# Shaping a minibinder for an SH3 domain

An arginine reaches out from a loop of our target, the SH3 domain of human melanoma-derived growth regulatory protein, offering both a positive charge and a long side chain to pack against. All structures and binding effects described here are inferred by computation, not observed in experiments.

Target sequence: HPISMAVALQDYMAPDCRFLTIHRGQVVYVFSKLKGRGRLFWGGSVQGDYYGDLAARLGYFPSSIVREDQT

Starting binder, 87 residues: GEIVYELVSGATKIVSEDELFVYFDKNNPEIKALYKAVKENKKKKAKFGFKIDGDYLYIIFIQKVKDKNGKTVYRVFIDKFKKELLQ

This is the structural model for those sequences.
Amino acid sequence: HPISMAVALQDYMAPDCRFLTIHRGQVVYVFSKLKGRGRLFWGGSVQGDYYGDLAARLGYFPSSIVREDQT
Amino acid sequence: GEIVYELVSGATKIVSEDELFVYFDKNNPEIKALYKAVKENKKKKAKFGFKIDGDYLYIIFIQKVKDKNGKTVYRVFIDKFKKELLQ
Repeated sequence: HPISMAVALQDYMAPDCRFLTIHRGQVVYVFSKLKGRGRLFWGGSVQGDYYGDLAARLGYFPSSIVREDQT
Repeated sequence: GEIVYELVSGATKIVSEDELFVYFDKNNPEIKALYKAVKENKKKKAKFGFKIDGDYLYIIFIQKVKDKNGKTVYRVFIDKFKKELLQ
């Protein structure tokens, strides 16, 4: 289960296969809050982005590009 | 307090199919499921698996790729995070 839901404020192009490509306005489910070497980024999935076996495609993204909804 | 996970190490390796199982614990169902998904060749994109072991979170990505000779090999990313409680 995700810990929160967020909306993308801007486009983000994945730099490698560990990251998500995200478009402004997409809903992003947040699964973990991560940081690395002074940068905050989160693990999550874009709504509707599944592998063919219904597993959500998890990946990293910068937390700065989303607005987290209050729960 | 908010729980976050701070990256403490990352590794990337290129391995053959025969070497890929070195990174899988036969007794860990999440890692086993990741191995099966990569072996079934259903997707070119990375598959992920995660494991929490005490205060550590491991995130494993496996990407099926071709080497310079066209042979299928696997790029394995292993990111280790340590749990932190933010005040």

That arginine, target R18, forms a salt bridge with binder D79, while the binder's first strand pairs with target K33 and K35. Below, target residues are always marked as such, and all others belong to the binder. Each mutant is made from, and compared with, the best so far: the working design.

## The paired strand and its surroundings

On strand 4, E84 only grazes target K35. What does E84→D do?

Prediction: Binding is essentially unchanged, so E84 stays. The shorter aspartate forms a salt bridge with target K35, to no evident benefit.

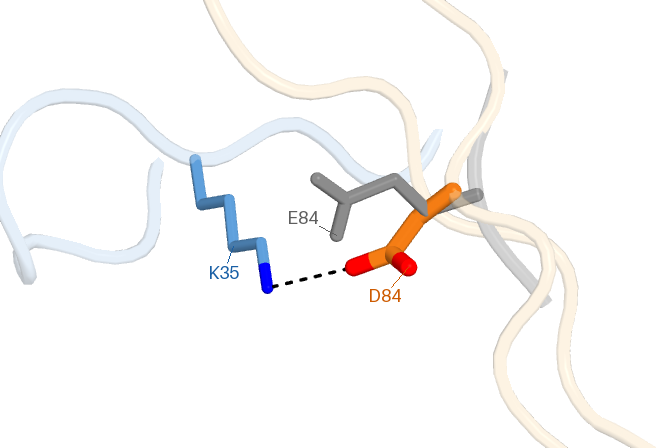
E84→D beside target K35, with the old side chain gray, the new one orange and the target blue. These views use one predicted model apiece and draw its polar contacts as dashes; the text counts only contacts that most of the models share.

L7 on strand 1 shares a backbone hydrogen bond with target K35, and F77 on strand 4 rests against target C17 and R18. What follows from L7→P with F77→T?

Prediction: Binding is far weaker, and both are dropped. No reliable pose emerges. Proline lacks a backbone NH for strand pairing, and threonine offers less packing surface, so either could be responsible.

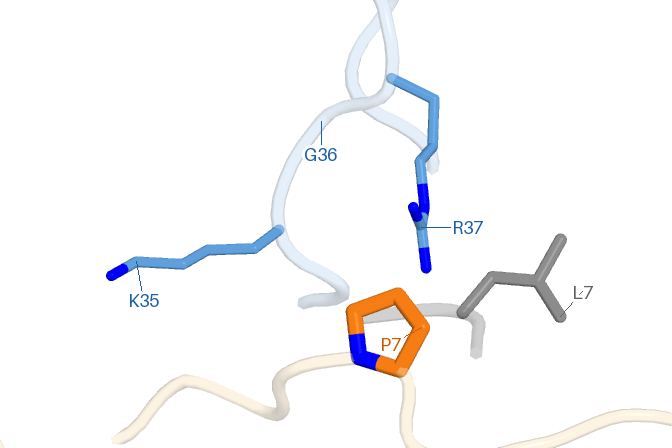
L7→P beside target K35, G36 and R37.

K47 on strand 2 has no lasting target contact. How does K47→R fare?

Prediction: Binding is slightly weaker, so lysine stays. Arginine reaches target Y51 and D53, but the salt bridge from D79 to target R18 disappears along with some packing, perhaps outweighing that gain.

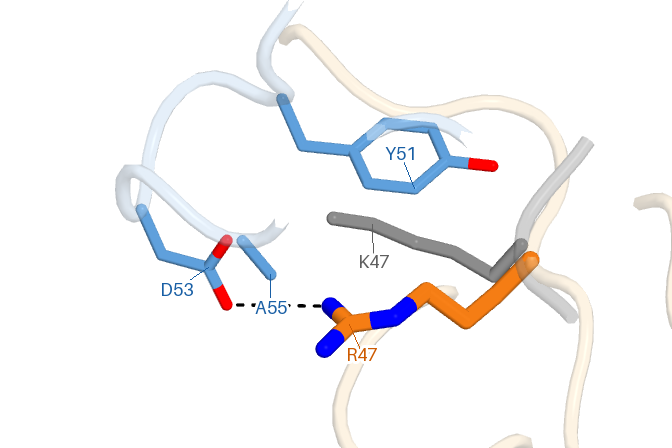
K47→R beside target Y51, D53 and A55.

What if that unengaged lysine takes K47→M, while L7→D alters the residue paired with target K35?

Prediction: The pair greatly destabilizes the complex and is discarded. The binder cannot be placed with confidence. Aspartate's poor fit in strands is one possible cause.

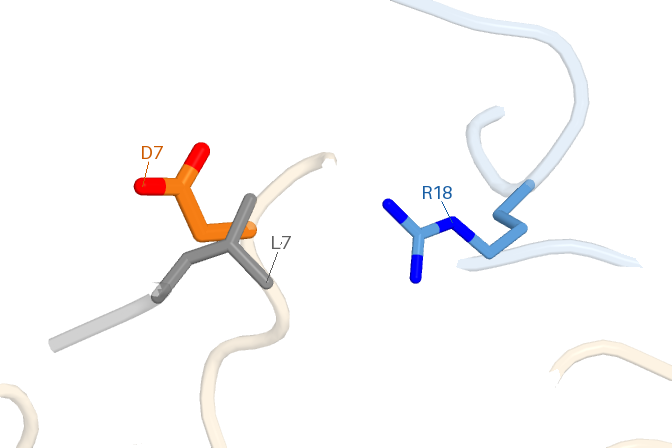
L7→D near target R18, with the old binder laid onto the new pose.

F61 on strand 3 lies against target R18 and Y60. What happens with F61→D plus L7→Y, again opposite target K35?

Prediction: Binding is much weaker, and neither is kept. There is no dependable pose. Putting a charge in an aromatic patch may be costly, though the tyrosine could also contribute.

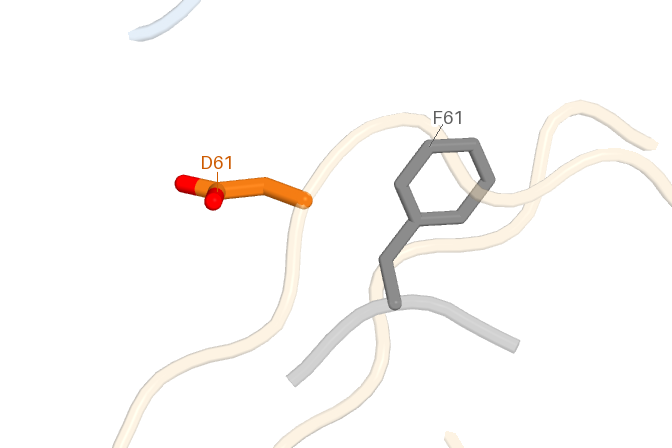
F61→D, with the old binder overlaid on the new pose and no target residue close enough to draw.

## Strand 2 and the loop before it

K43, in a loop, brushes target Y50. Does K43→M matter?

Prediction: Binding is about the same, and K43 remains. Methionine finds no steady partner, suggesting that this position is peripheral.

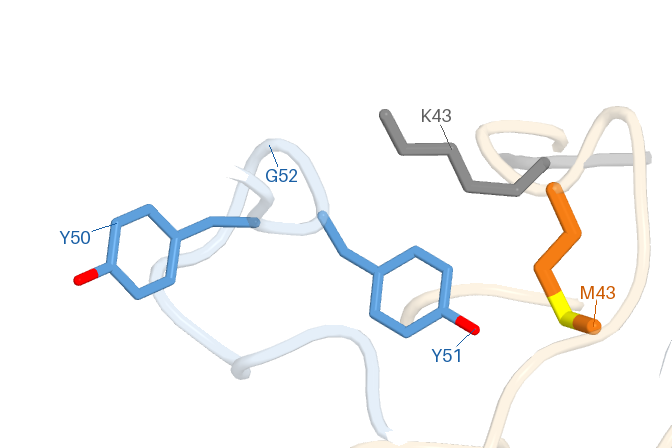
K43→M beside target Y50, Y51 and G52.

A46 on strand 2 touches target C17. What comes of A46→I?

Prediction: Binding is stronger, and this mutant becomes the working design. Isoleucine touches the same cysteine, probably covering it more fully, and its branched side chain suits a strand.

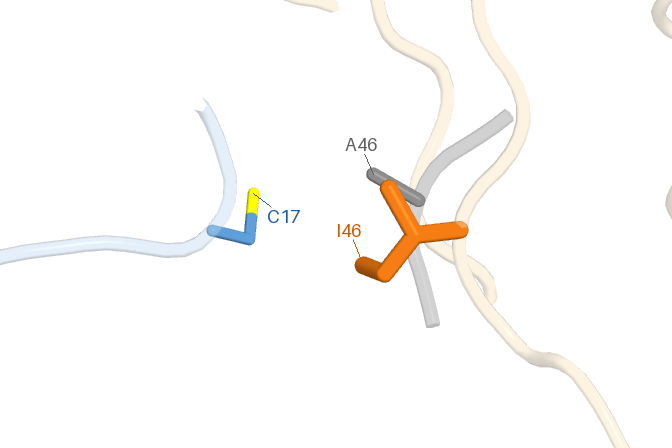
A46→I beside target C17.

Now I46 meets target C17, and its strand neighbour F48 meets target R57 and L58. How about I46→S with F48→S?

Prediction: The serines severely destabilize the complex and are rejected. No convincing pose remains, plausibly because two small polar groups cannot replace the lost nonpolar surface.

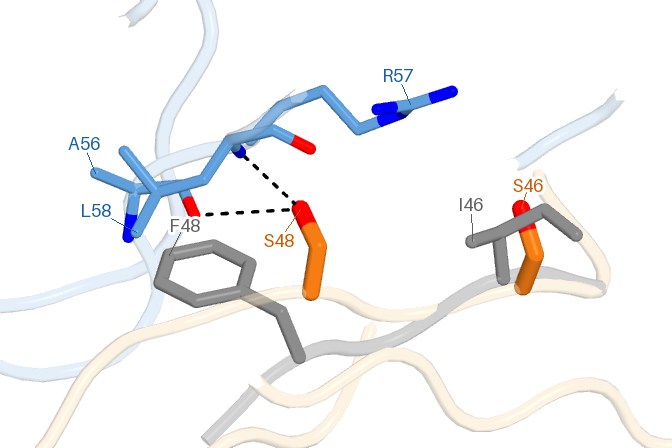
F48→S and I46→S near target A56, R57 and L58, with the old binder overlaid on the new pose.

G10 on strand 1 has no steady partner. What if G10→E accompanies F48→T, at the contact with target R57 and L58?

Prediction: Together they stabilize the complex, and both are carried forward. E10 forms salt bridges with target R18 and R37. T48 still packs against target L58 and hydrogen-bonds to its backbone. Both sets of contacts look useful, but their contributions cannot be separated.

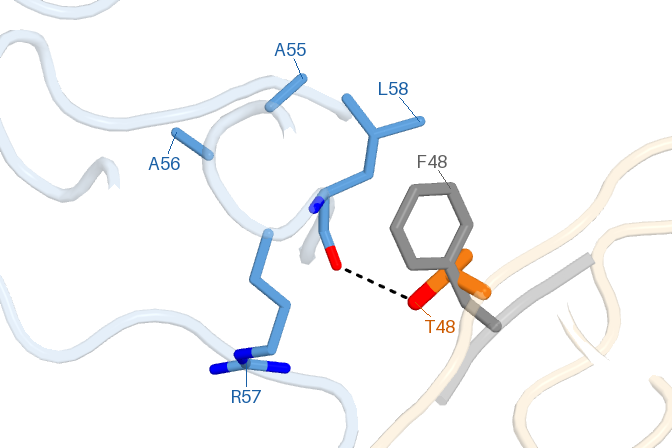
F48→T beside target A55, A56, R57 and L58.

## Around the target's arginine and tyrosines

D79 on strand 4 pairs with target R18, and both touches and hydrogen-bonds to target Y60. What does the longer acid of D79→E do?

Prediction: Binding holds level, so aspartate stays. Glutamate makes the same contacts, apparently gaining nothing from its reach.

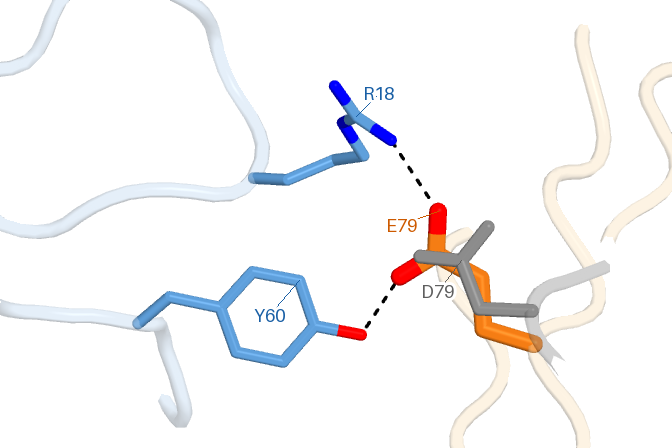
D79→E beside target R18 and Y60.

I46 currently sits against target C17 and R57. How does I46→Y compare?

Prediction: Stability hardly changes, and isoleucine is retained. Tyrosine keeps target C17 and trades target R57 for Y51, so more than one bulky side chain seems to fit.

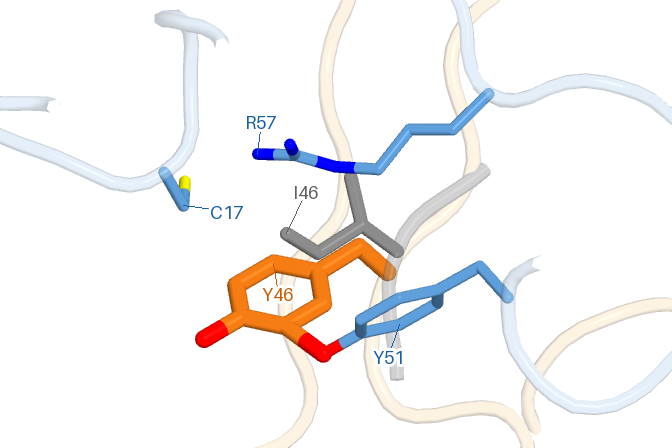
I46→Y beside target C17, Y51 and R57.

I3 on strand 1 skims target K33, while T48 hydrogen-bonds to target L58. What results from I3→W with T48→F?

Prediction: Binding is weaker, and the pair is set aside. W3 remains marginal. F48 contacts target Y51 and L58 but lacks threonine's hydroxyl, which may explain the loss, although tryptophan could share the blame.

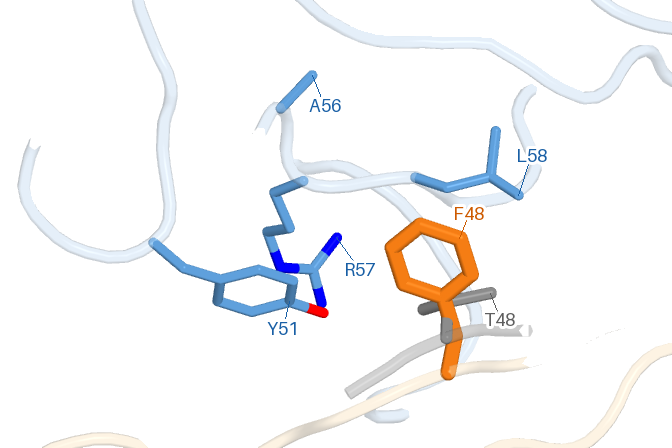
T48→F beside target Y51, A56, R57 and L58.

## Along strand 1

E6 leans on target K35, and I3 scarcely reaches target K33. What do I3→Y and E6→Y do together?

Prediction: They sharply destabilize the complex, and neither is adopted. With no trustworthy pose, crowding and the loss of an acid near target lysines are only possible explanations.

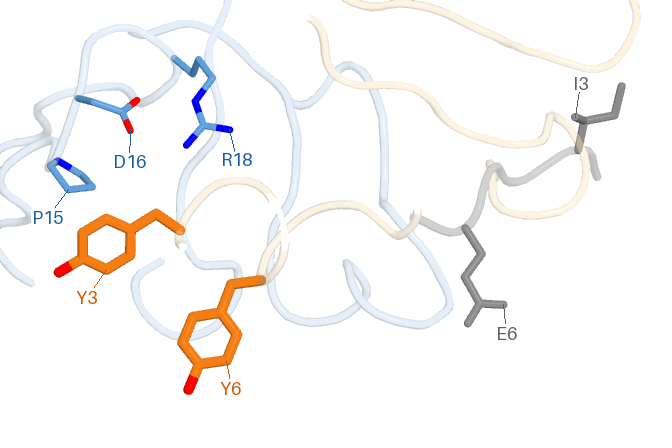
I3→Y and E6→Y near target P15, D16 and R18, with the old binder overlaid on the new pose.

Y5 pairs its backbone with target K33 and K35 and touches target L34; I46 touches target C17 and R57. What about Y5→Q with I46→E?

Prediction: Binding is far weaker, and the working design stands. The pose becomes uncertain, perhaps because two packing side chains have become more polar.

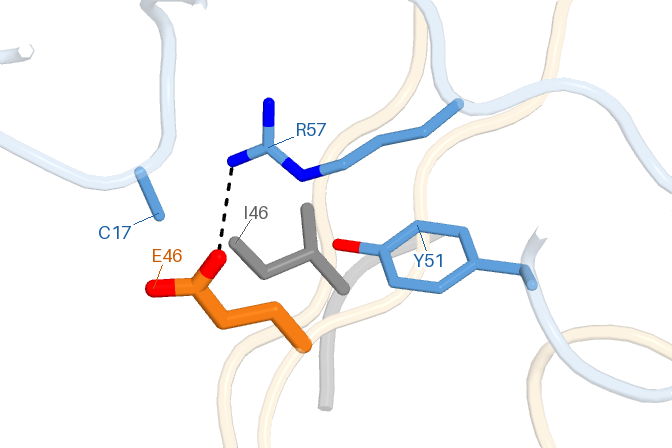
I46→E beside target C17, Y51 and R57.

How does Y5→L alone affect that pairing with target K33 and K35?

Prediction: It strongly destabilizes the complex, so tyrosine stays. Leucine touches target L34 and K35, but its backbone hydrogen bonds are gone and the binder shifts. The ring may help hold the strands in register.

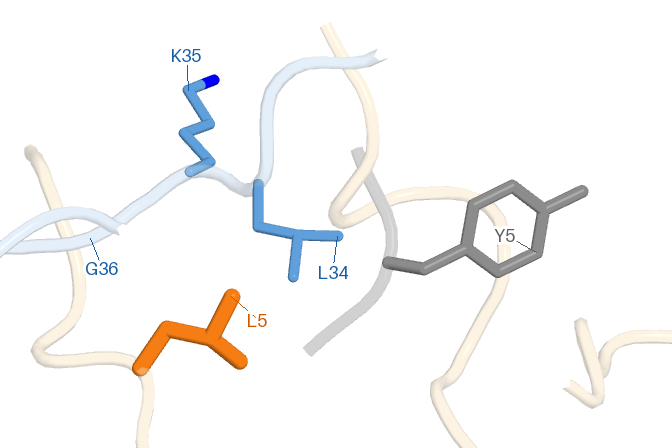
Y5→L near target L34, K35 and G36, with the old binder overlaid on the new pose.

E10 bridges target R18 and R37. What is the effect of E10→K?

Prediction: Binding is much weaker, and glutamate is retained. Lysine finds no steady contact and the pose moves, consistent with repulsion from the two arginines.

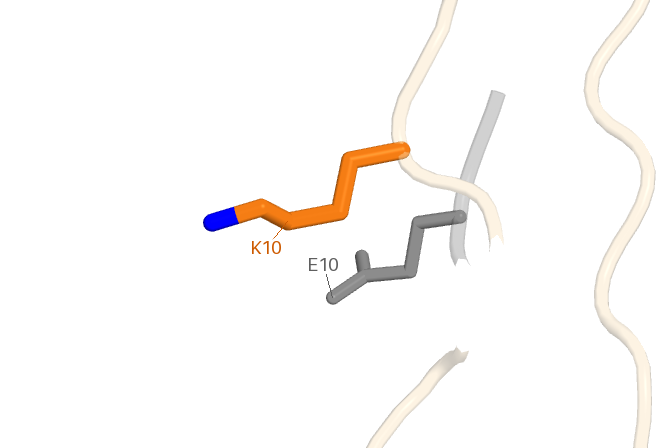
E10→K, with the old binder overlaid on the new pose and no target residue close enough to draw.

## Contacts across the binder's sheet and loop

E6 lies against target K35, and loop residue K44 against target L54. What happens with E6→S and K44→L?

Prediction: Binding is far weaker, and this mutant is dropped. The binder shifts, leaving S6 without a steady partner and L44 against target Y51 and G52. Other strand 1 contacts with target K33 and L34 vanish, which may account for the decline.

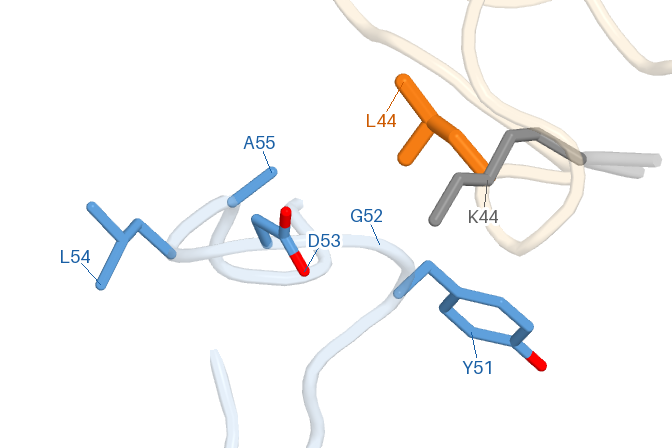
K44→L beside target Y51, G52, D53, L54 and A55.

And what does K44→L do by itself, replacing the lysine that touches target L54?

Prediction: It stabilizes the complex and joins the working design. Leucine packs against target Y51, K47 gains a salt bridge with target D53, and T48 gains a backbone hydrogen bond to target Y51. A nonpolar contact probably helps seat this target loop. The comparison also points to E6→S as the harmful change in the previous mutant.

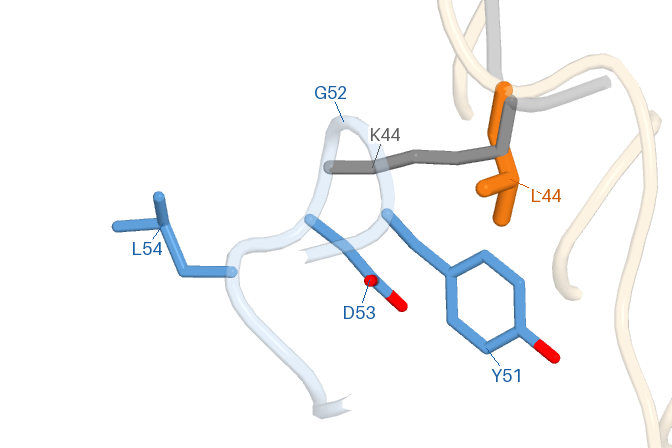
K44→L beside target Y51, G52, D53 and L54.

With L44 in place, D79 still engages target R18 and Y60. How does D79→E fare here?

Prediction: Binding is weaker, so D79 stays. Glutamate keeps those partners, but E10 loses its salt bridge to target R37 and some packing disappears elsewhere. The extra length may nudge the interface; a change that is neutral in one design can be costly in another.

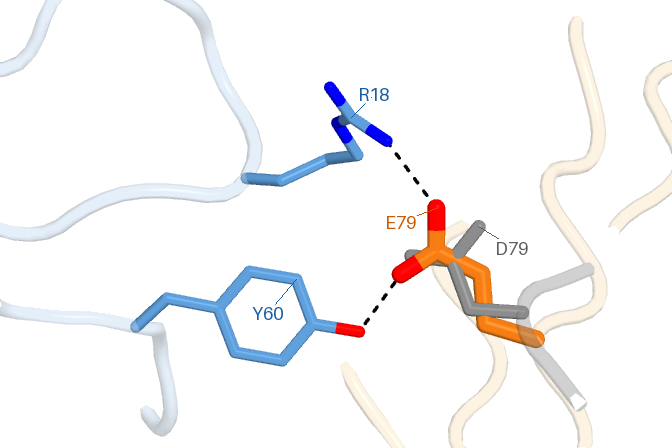
D79→E beside target R18 and Y60.

## The whole interface

The best design overall carries G10→E, K44→L, A46→I and F48→T. Its predicted binding is far stronger than that of the start, with moderate confidence in the modelled interface.

Final sequence: GEIVYELVSEATKIVSEDELFVYFDKNNPEIKALYKAVKENKKLKIKTGFKIDGDYLYIIFIQKVKDKNGKTVYRVFIDKFKKELLQ

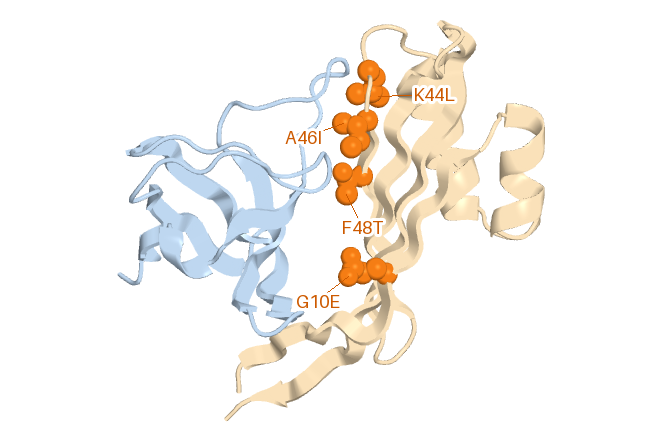
The final complex, with the target pale blue, the binder pale orange and the changed side chains as orange spheres.

The predictions favor a first strand paired with target K33 and K35 through Y5 and L7, keeping tyrosine at position 5 and glutamate at 6. They favor acids facing the target's arginines: glutamate at 10 and the shorter aspartate at 79. Packing is served by a bulky residue at 46 against target C17 and leucine at 44 against target Y51, while threonine at 48 appears to suit target L58. The aromatic F61, F77 and F81 cover the patch around target R18 and Y60, though none is tested alone.

The predictions argue against lysine at 10, leucine at 5 and serine at 6. Less certainly, since the evidence comes from paired changes, they also discourage poor strand formers at 7 and small polar or acidic replacements at 46, 61 and 77.